# Varying a minibinder against a COQ10 START domain protein

The target was a coenzyme Q-binding protein COQ10 START domain-containing protein from unclassified Elusimicrobiota.

Target sequence: MLTVTRRILVSAPRDSVQLYLSDLQEIAKYEPKVDAIEVSGAEQGSSASVTGRFLGLPWRGTFRFEMTKDGGYRGVMVSGPLRRMECRMILRPVIGGTLVEHEEAYELPLLMRPLKSLMRRWLDATLDNELGFIKEGAEALNRRLHLQGLEA

Starting binder sequence: MKFKNRKLFRAYYSGKIKLSDEELEEALKEFIKEAREIGEKLGPEAIDKLAELITKASEEGEGLSEEEQKKLIAKTLDEISDALEELEKESN

This is the structural model for those sequences.
């Protein structure tokens, strides 16, 4: 089992971050491993067909996503090239904004076990990049919401 | 043979030679790079074939002993190599 956890401080209230993350159909805006997603069913309990690239190699799979009470989500691979893969996006209000934590956990097939070190390094960088996009997007959304509120 | 490390993988996974973790990682990194480059040149058919073979290997590997899984890895690396080389020839 390979587990990678990364964190970033987003200078926006949790509600703004939650709003930015709420549309799973737009996940490719901030998730570098995803090239395309097709969501079916209800938003919070949705099944998603995903295509993307991992270590530069193409992959396909289906996931089940649940929105969580903290404003984040949990995803589980139901079908795909990995025996088990889970992801979590966790939002925690803090002084100065929202601490966003992203965790991914992988059960490696035998072919990928010799690559564990490479995978960890690649995932560390990829999750940091993802969190950077989330920070930029959520802070921009928060500024727009502030301006709309001031117009009233 | 376009994939540089095919003989190395056959020798390693059959137990004929030993490799350090770093040596195996480097050989697999090169294989991934080679497969990615061919897949990018050939487009969706090659990408679909690569994903198919990786998924098949993961499914076949369930419940196998470590020795059986090693044989499956060697077989899978060869299947990927053969499939991508065949698609490359057909596209020219």
């Amino acid at each position: 089992m390979l587990t990678v956890t990364r964190r970033i401080l987003v200078s926006a209230p949790r509600d703004s971050v939650q709003l930015y993350l709420s549309d799973l159909q737009e996940i490719a805006k901030y998730e570098p491993k995803v090239d395309a997603i097709e969501v079916s069913g209800a938003e919070q309990g949705s099944s998603a067909s995903v295509t993307g690239r991992f270590l530069g190699l193409p992959w396909r799979g289906t996931f089940r996503f649940e929105m969580t009470k903290d404003g984040g989500y949990r995803g589980v691979m139901v079908s795909g090239p990995l025996r088990r893969m889970e992801c979590r996006m966790i939002l925690r209000p803090v002084i100065g904004g929202t601490l966003v934590e992203h965790e991914e956990a992988y059960e490696l097939p035998l072919l990928m076990r010799p690559l564990k070190s490479l995978m960890r390094r690649w995932l560390d960088a990829t999750l940091d990049n993802e969190l950077g996009f989330i920070k930029e997007g959520a802070e921009a959304l928060n500024r727009r919401l502030h301006l709309q509120g001031l117009e009233a | 043979m376009k994939f540089k490390n095919r003989k190395l993988f056959r020798a390693y996974y059959s137990g004929k030679i030993k490799l350090s973790d770093e040596e195996l990682e480097e050989a697999l990194k090169e294989f991934i790079k080679e497969a990615r480059e061919i897949g990018e040149k050939l487009g969706p058919e090659a990408i679909d074939k690569l994903a198919e073979l990786i998924t098949k290997a993961s499914e076949e590997g369930e419940g196998l002993s470590e020795e059986e899984q090693k044989k499956l890895i060697a077989k899978t690396l060869d299947e990927i190599s053969d499939a991508l080389e065949e698609l490359e020839k057909e596209s020219n």

All structures and outcomes here were computed predictions of the interface, not measurements.

## 1. Leucine 24 to lysine

Leu24, in the binder's second helix, rested against target Pro114. With lysine there, predicted binding was essentially unchanged, and the starting design remained the parent sequence. The binder shifted: Lys24 met target Leu115, and binder Tyr13 took up contact with Pro114. Gains and losses across the interface may have cancelled out.

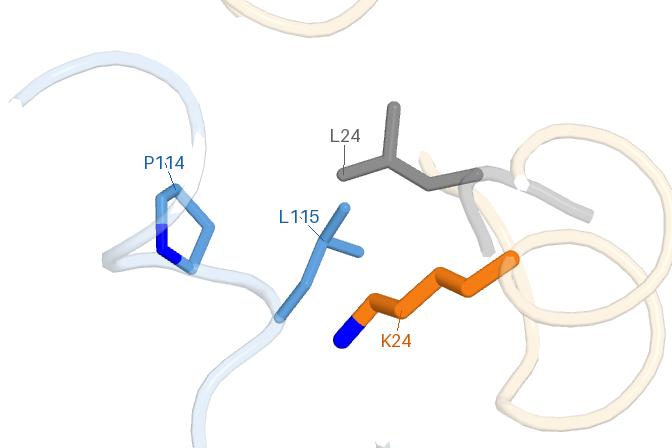
Leucine 24 to lysine beside target Pro114 and Leu115, with the old side chain gray, the new one orange and target residues blue. Dashes in these pictures mark polar contacts in a single prediction; the text goes by what most predictions agree on, which may be fewer bonds.

## 2. Glutamate 66 to valine

Glu66, in the binder's fourth helix, only grazed target Leu110. Valine was predicted to impair binding and was dropped. No reliable bound arrangement emerged. So faint a contact hardly explains this, though valine's poor fit to helices may have contributed.

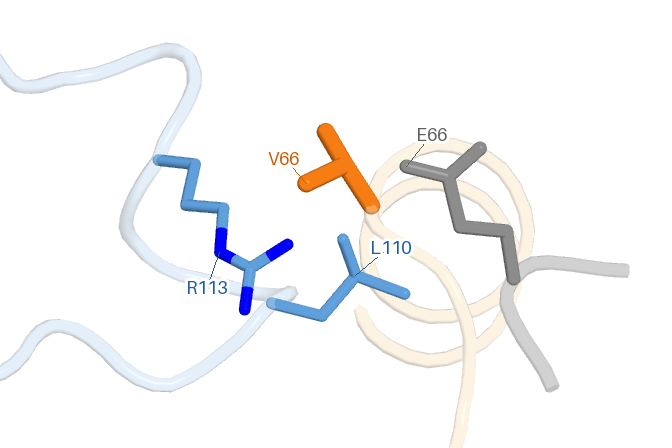
Glutamate 66 to valine, near target Leu110 and Arg113.

## 3. Glutamine 69 to valine

One turn along, binder Gln69 lay against target Leu110. The valine variant underperformed in silico and was set aside. Its placement on the target became uncertain, perhaps because a short, branched side chain covered the leucine less well than glutamine had.

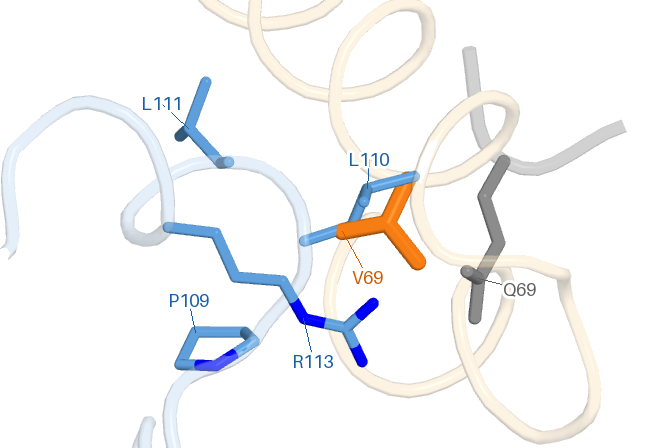
Glutamine 69 to valine, with target Pro109, Leu110, Leu111 and Arg113.

## 4. Leucine 77 to asparagine

Binder Leu77, also in the fourth helix, made a hydrophobic contact with target Leu111. Predicted binding was reduced, so leucine stayed. The variant found no dependable pose. Asparagine is close to leucine in size, but burying its polar amide without hydrogen-bond partners was probably costly.

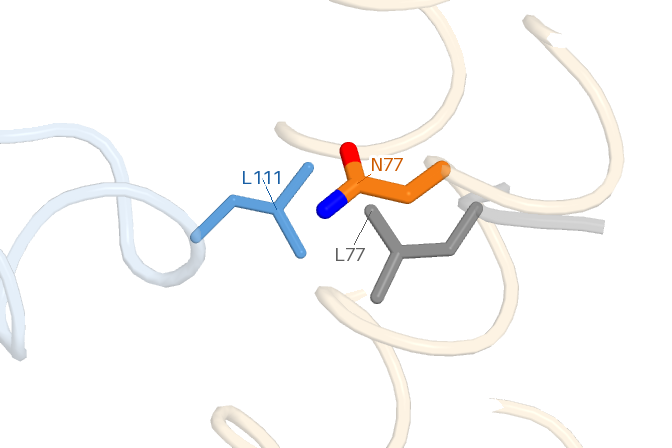
Leucine 77 to asparagine, beside target Leu111.

## 5. Glutamate 25 to methionine

From the binder's second helix, Glu25 touched target Leu118 and formed a salt bridge with target Arg121. The mutation was predicted to be harmful and was not kept. The complex could no longer be modelled with confidence. Methionine could plausibly suit the leucine, but it had no charge to offer the arginine.

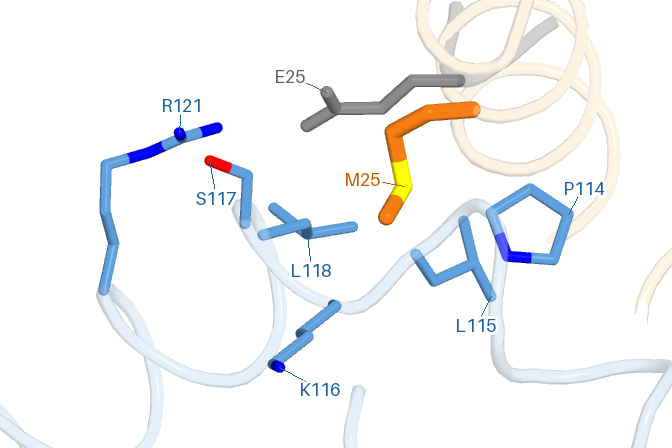
Glutamate 25 to methionine, facing target residues including Leu118 and Arg121.

## 6. Leucine 77 to tryptophan

This step again replaced binder Leu77, the partner of target Leu111. Tryptophan was predicted to be harmless but no advance, and the parent sequence stood. Trp77 still met Leu111. In a shifted pose, binder Ala51 and Ile54 gained contacts, while binder Leu50 lost one and Ser58 lost a hydrogen bond. Together with the asparagine result, this suggested that hydrophobic character mattered more here than exact size.

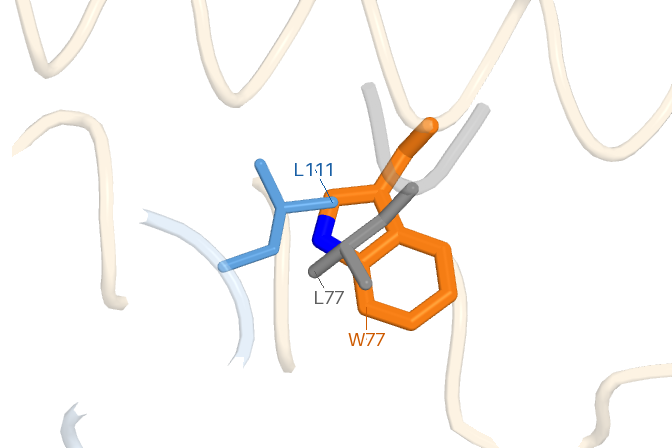
Leucine 77 to tryptophan, beside target Leu111.

## 7. Threonine 55 to methionine

Thr55, in the binder's third helix, scarcely reached target Gly80 and Pro81. Predicted binding was greatly improved, and this variant became the parent sequence. Met55 nestled against target Leu82 and Arg83. As the binder moved, its Ile54 and Ser58 met target Pro109, and the Ser58 hydrogen bond switched from the backbone of target Pro81 to that of Leu110. The long, flexible, nonpolar side chain probably filled space beyond threonine's reach and helped reseat the helix.

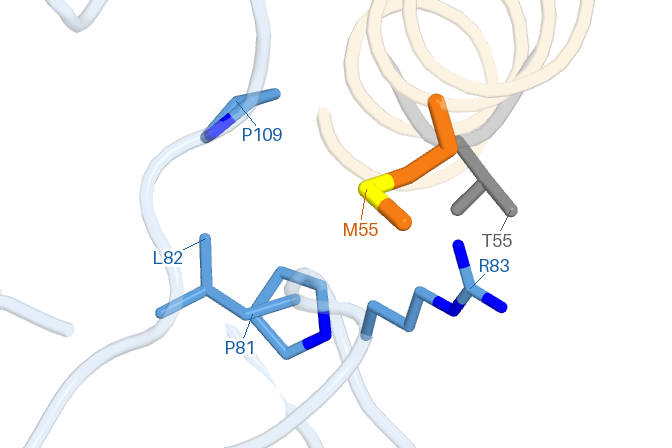
Threonine 55 to methionine, among target Pro81, Leu82, Arg83 and Pro109.

## 8. Leucine 28 to valine, arginine 36 to glycine, isoleucine 80 to tryptophan

In the binder's second helix, Leu28 contacted target Leu115 and Trp122, and Arg36 lay on target Gly56. In its fourth, Ile80 brushed target Leu111. Together the mutations reduced predicted binding, and none was retained. Val28 held Leu115 but lost Trp122, Gly36 made only marginal contact, and Trp80 settled on Leu111. Thinner packing at position 28 may have been responsible, although no mutation was tested alone.

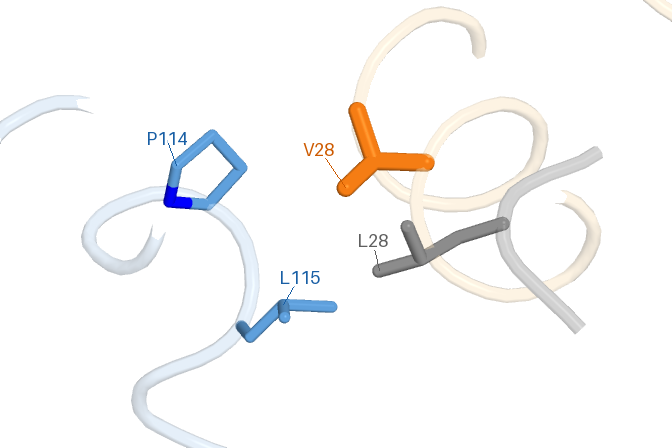
Leucine 28 to valine, with target Pro114 and Leu115.

## 9. Isoleucine 32 to glutamate, glycine 43 to asparagine, glutamate 59 to phenylalanine

Ile32, in the binder's second helix, sat among target Leu55, Leu57 and Trp122. Binder Gly43, in a loop, had no consistent partner, and Glu59, in the third helix, skimmed target Arg83. This combination underperformed badly in silico and was discarded. It yielded no trustworthy pose. Placing a charge in the hydrophobic cluster around position 32 was a likely cause, but the other mutations could have contributed.

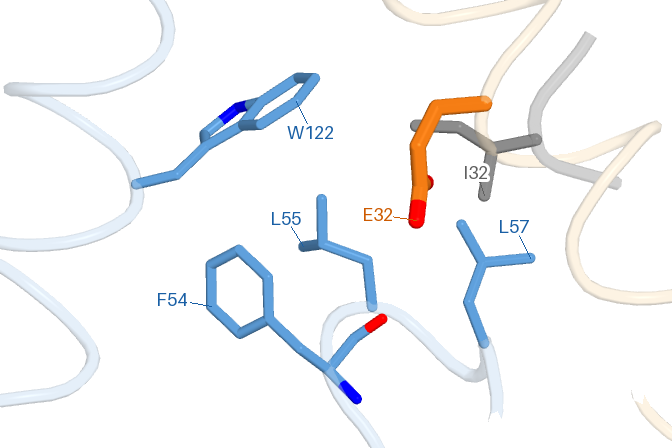
Isoleucine 32 to glutamate, among target Phe54, Leu55, Leu57 and Trp122.

## 10. Alanine 35 to glutamate

Ala35, in the binder's second helix, lightly touched target Leu57. Glutamate was predicted to impair binding severely, so alanine stayed. The binder's position became uncertain. A larger, charged group probably fitted poorly beside the leucine: a residue can make little contact and still be hard to replace.

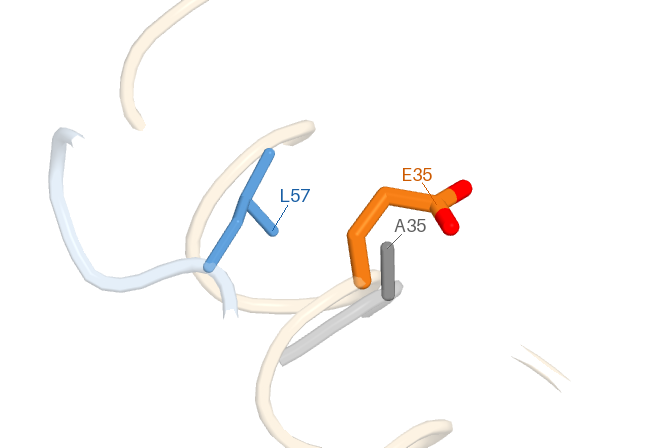
Alanine 35 to glutamate, beside target Leu57.

## 11. Glycine 61 to phenylalanine

Gly61, in the binder's third helix, lay just within reach of target Leu110. Predicted binding was sharply reduced, and the mutation was rejected. No convincing complex was obtained. Phenylalanine usually pairs well with leucine, but there may have been no room for its ring.

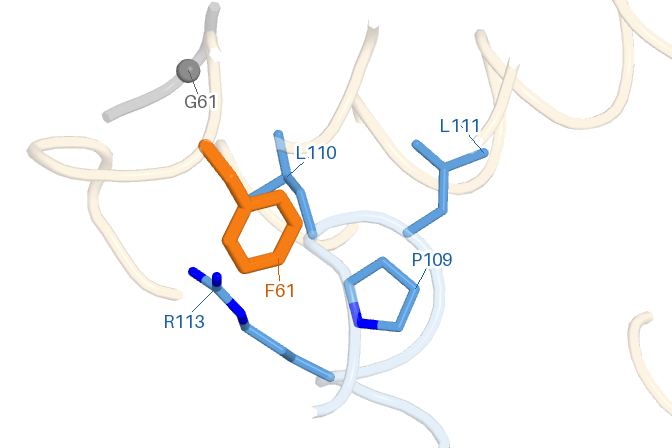
Glycine 61 to phenylalanine, with target Pro109, Leu110, Leu111 and Arg113.

## 12. Serine 58 to phenylalanine

Binder Ser58 touched target Pro109 and hydrogen-bonded to the backbone of target Leu110. The mutation was predicted to be very harmful and was left behind. This variant could not be placed reliably either. Phenylalanine's side chain cannot make that hydrogen bond, and it probably crowded the target backbone.

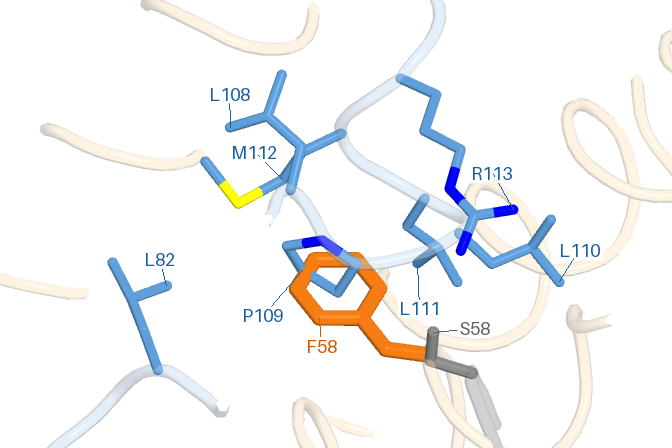
Serine 58 to phenylalanine, near target residues including Leu82, Pro109 and Leu110.

## 13. Aspartate 48 to asparagine

Asp48, in the binder's third helix, formed a salt bridge with target Arg60. The neutral amide was predicted to improve binding and joined Met55 in the parent sequence. Asn48 only brushed target Arg60 and Pro81. Elsewhere, Met55 reached target Pro109, and binder Glu59 replaced Glu62 as the partner of target Arg83. These adjustments may have outweighed the lost bridge, but the contacts gave no clear explanation.

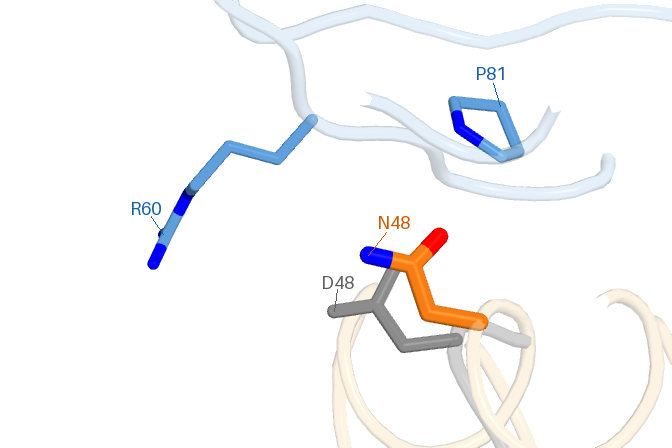
Aspartate 48 to asparagine, with target Arg60 and Pro81.

## 14. Arginine 36 to glycine, asparagine 48 to aspartate, serine 58 to aspartate

Binder Arg36 lay on target Gly56 and hydrogen-bonded to the Leu55 backbone, while binder Asn48 grazed target Arg60 and Pro81. Binder Ser58 touched target Pro109 and Leu110, hydrogen-bonding to the latter's backbone. The variant outperformed the parent sequence in silico, and all three mutations were carried forward.

Asp58 kept the backbone hydrogen bond and added salt bridges to target Arg83 and Arg113. Asp48 regained target Arg60, and Gly36 made little contact. Binder Glu40 also paired with target Arg53, while binder Tyr13 lost contacts. Better charge pairing was a plausible reason for the gain, though no single mutation could be credited.

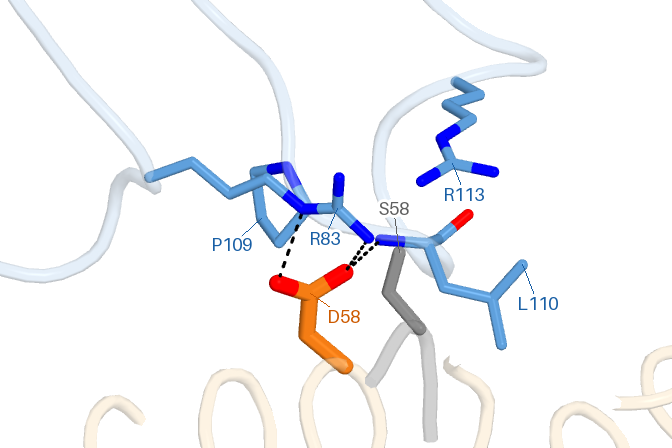
Serine 58 to aspartate, among target Arg83, Pro109, Leu110 and Arg113.

## 15. Glutamine 69 to valine

In the updated parent sequence, binder Gln69 still leaned on target Leu110. Valine was predicted to be harmful, as in step 3, and glutamine was retained. This time Val69 held the Leu110 contact, but binder Asp58 lost its bridge to target Arg113 and Met55 left target Pro109. Despite some new contacts elsewhere, the shorter side chain may have seated the binder less well.

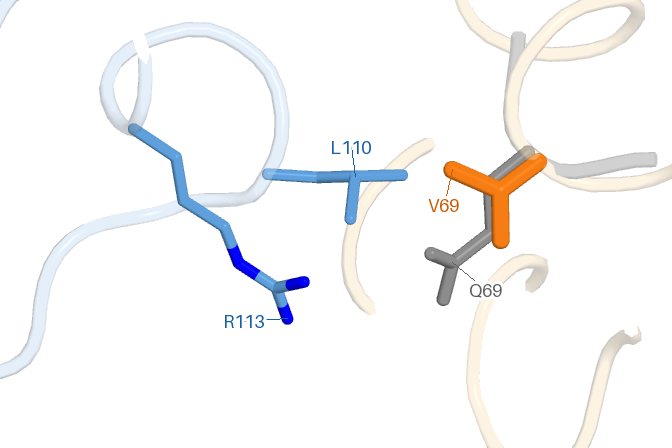
Glutamine 69 to valine, beside target Leu110 and Arg113.

## What the predictions favored

The best design came from step 14 and far outperformed the start in silico. It carried arginine 36 to glycine, threonine 55 to methionine and serine 58 to aspartate.

Best binder sequence: MKFKNRKLFRAYYSGKIKLSDEELEEALKEFIKEAGEIGEKLGPEAIDKLAELIMKADEEGEGLSEEEQKKLIAKTLDEISDALEELEKESN

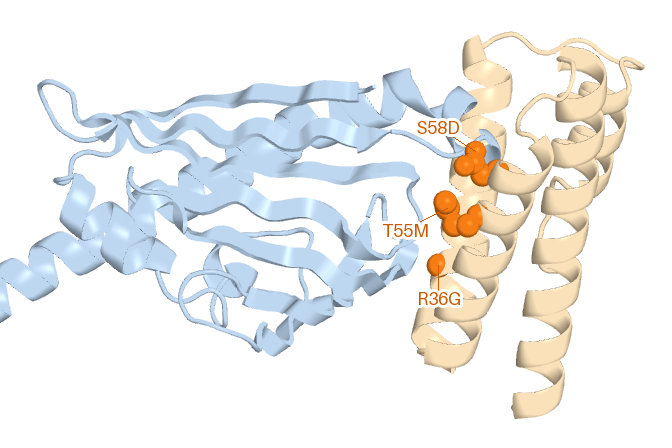
The whole final complex, with the target pale blue, the binder pale orange and side chains that differ from the start as orange spheres.

The predictions favored hydrophobic contacts spread over three binder helices. Met55, the largest gain from a single mutation, covered target Pro81, Leu82 and Pro109, with binder Ile54 alongside. Binder Leu28 and Ile32 covered target Pro114, Leu115 and Leu57. Binder Gln69, Leu72, Ile73, Thr76 and Leu77 surrounded target Leu110 and Leu111. Position 69 preferred glutamine to valine, and position 77 accepted either leucine or tryptophan.

Around this core, acidic binder residues met target arginines: Glu25 with Arg121, Glu40 with Arg53, and Asp58 with Arg83 and Arg113. Position 58 suited a small side chain able to hydrogen-bond to the target backbone. The bridge from binder Asp48 to target Arg60 appeared dispensable.

The predictions disfavored bulky rings at binder positions 58 and 61, valine at 66, and methionine in place of the acid at 25. They also disfavored polar or charged replacements facing the target's leucines at positions 35, 77 and, less certainly, 32.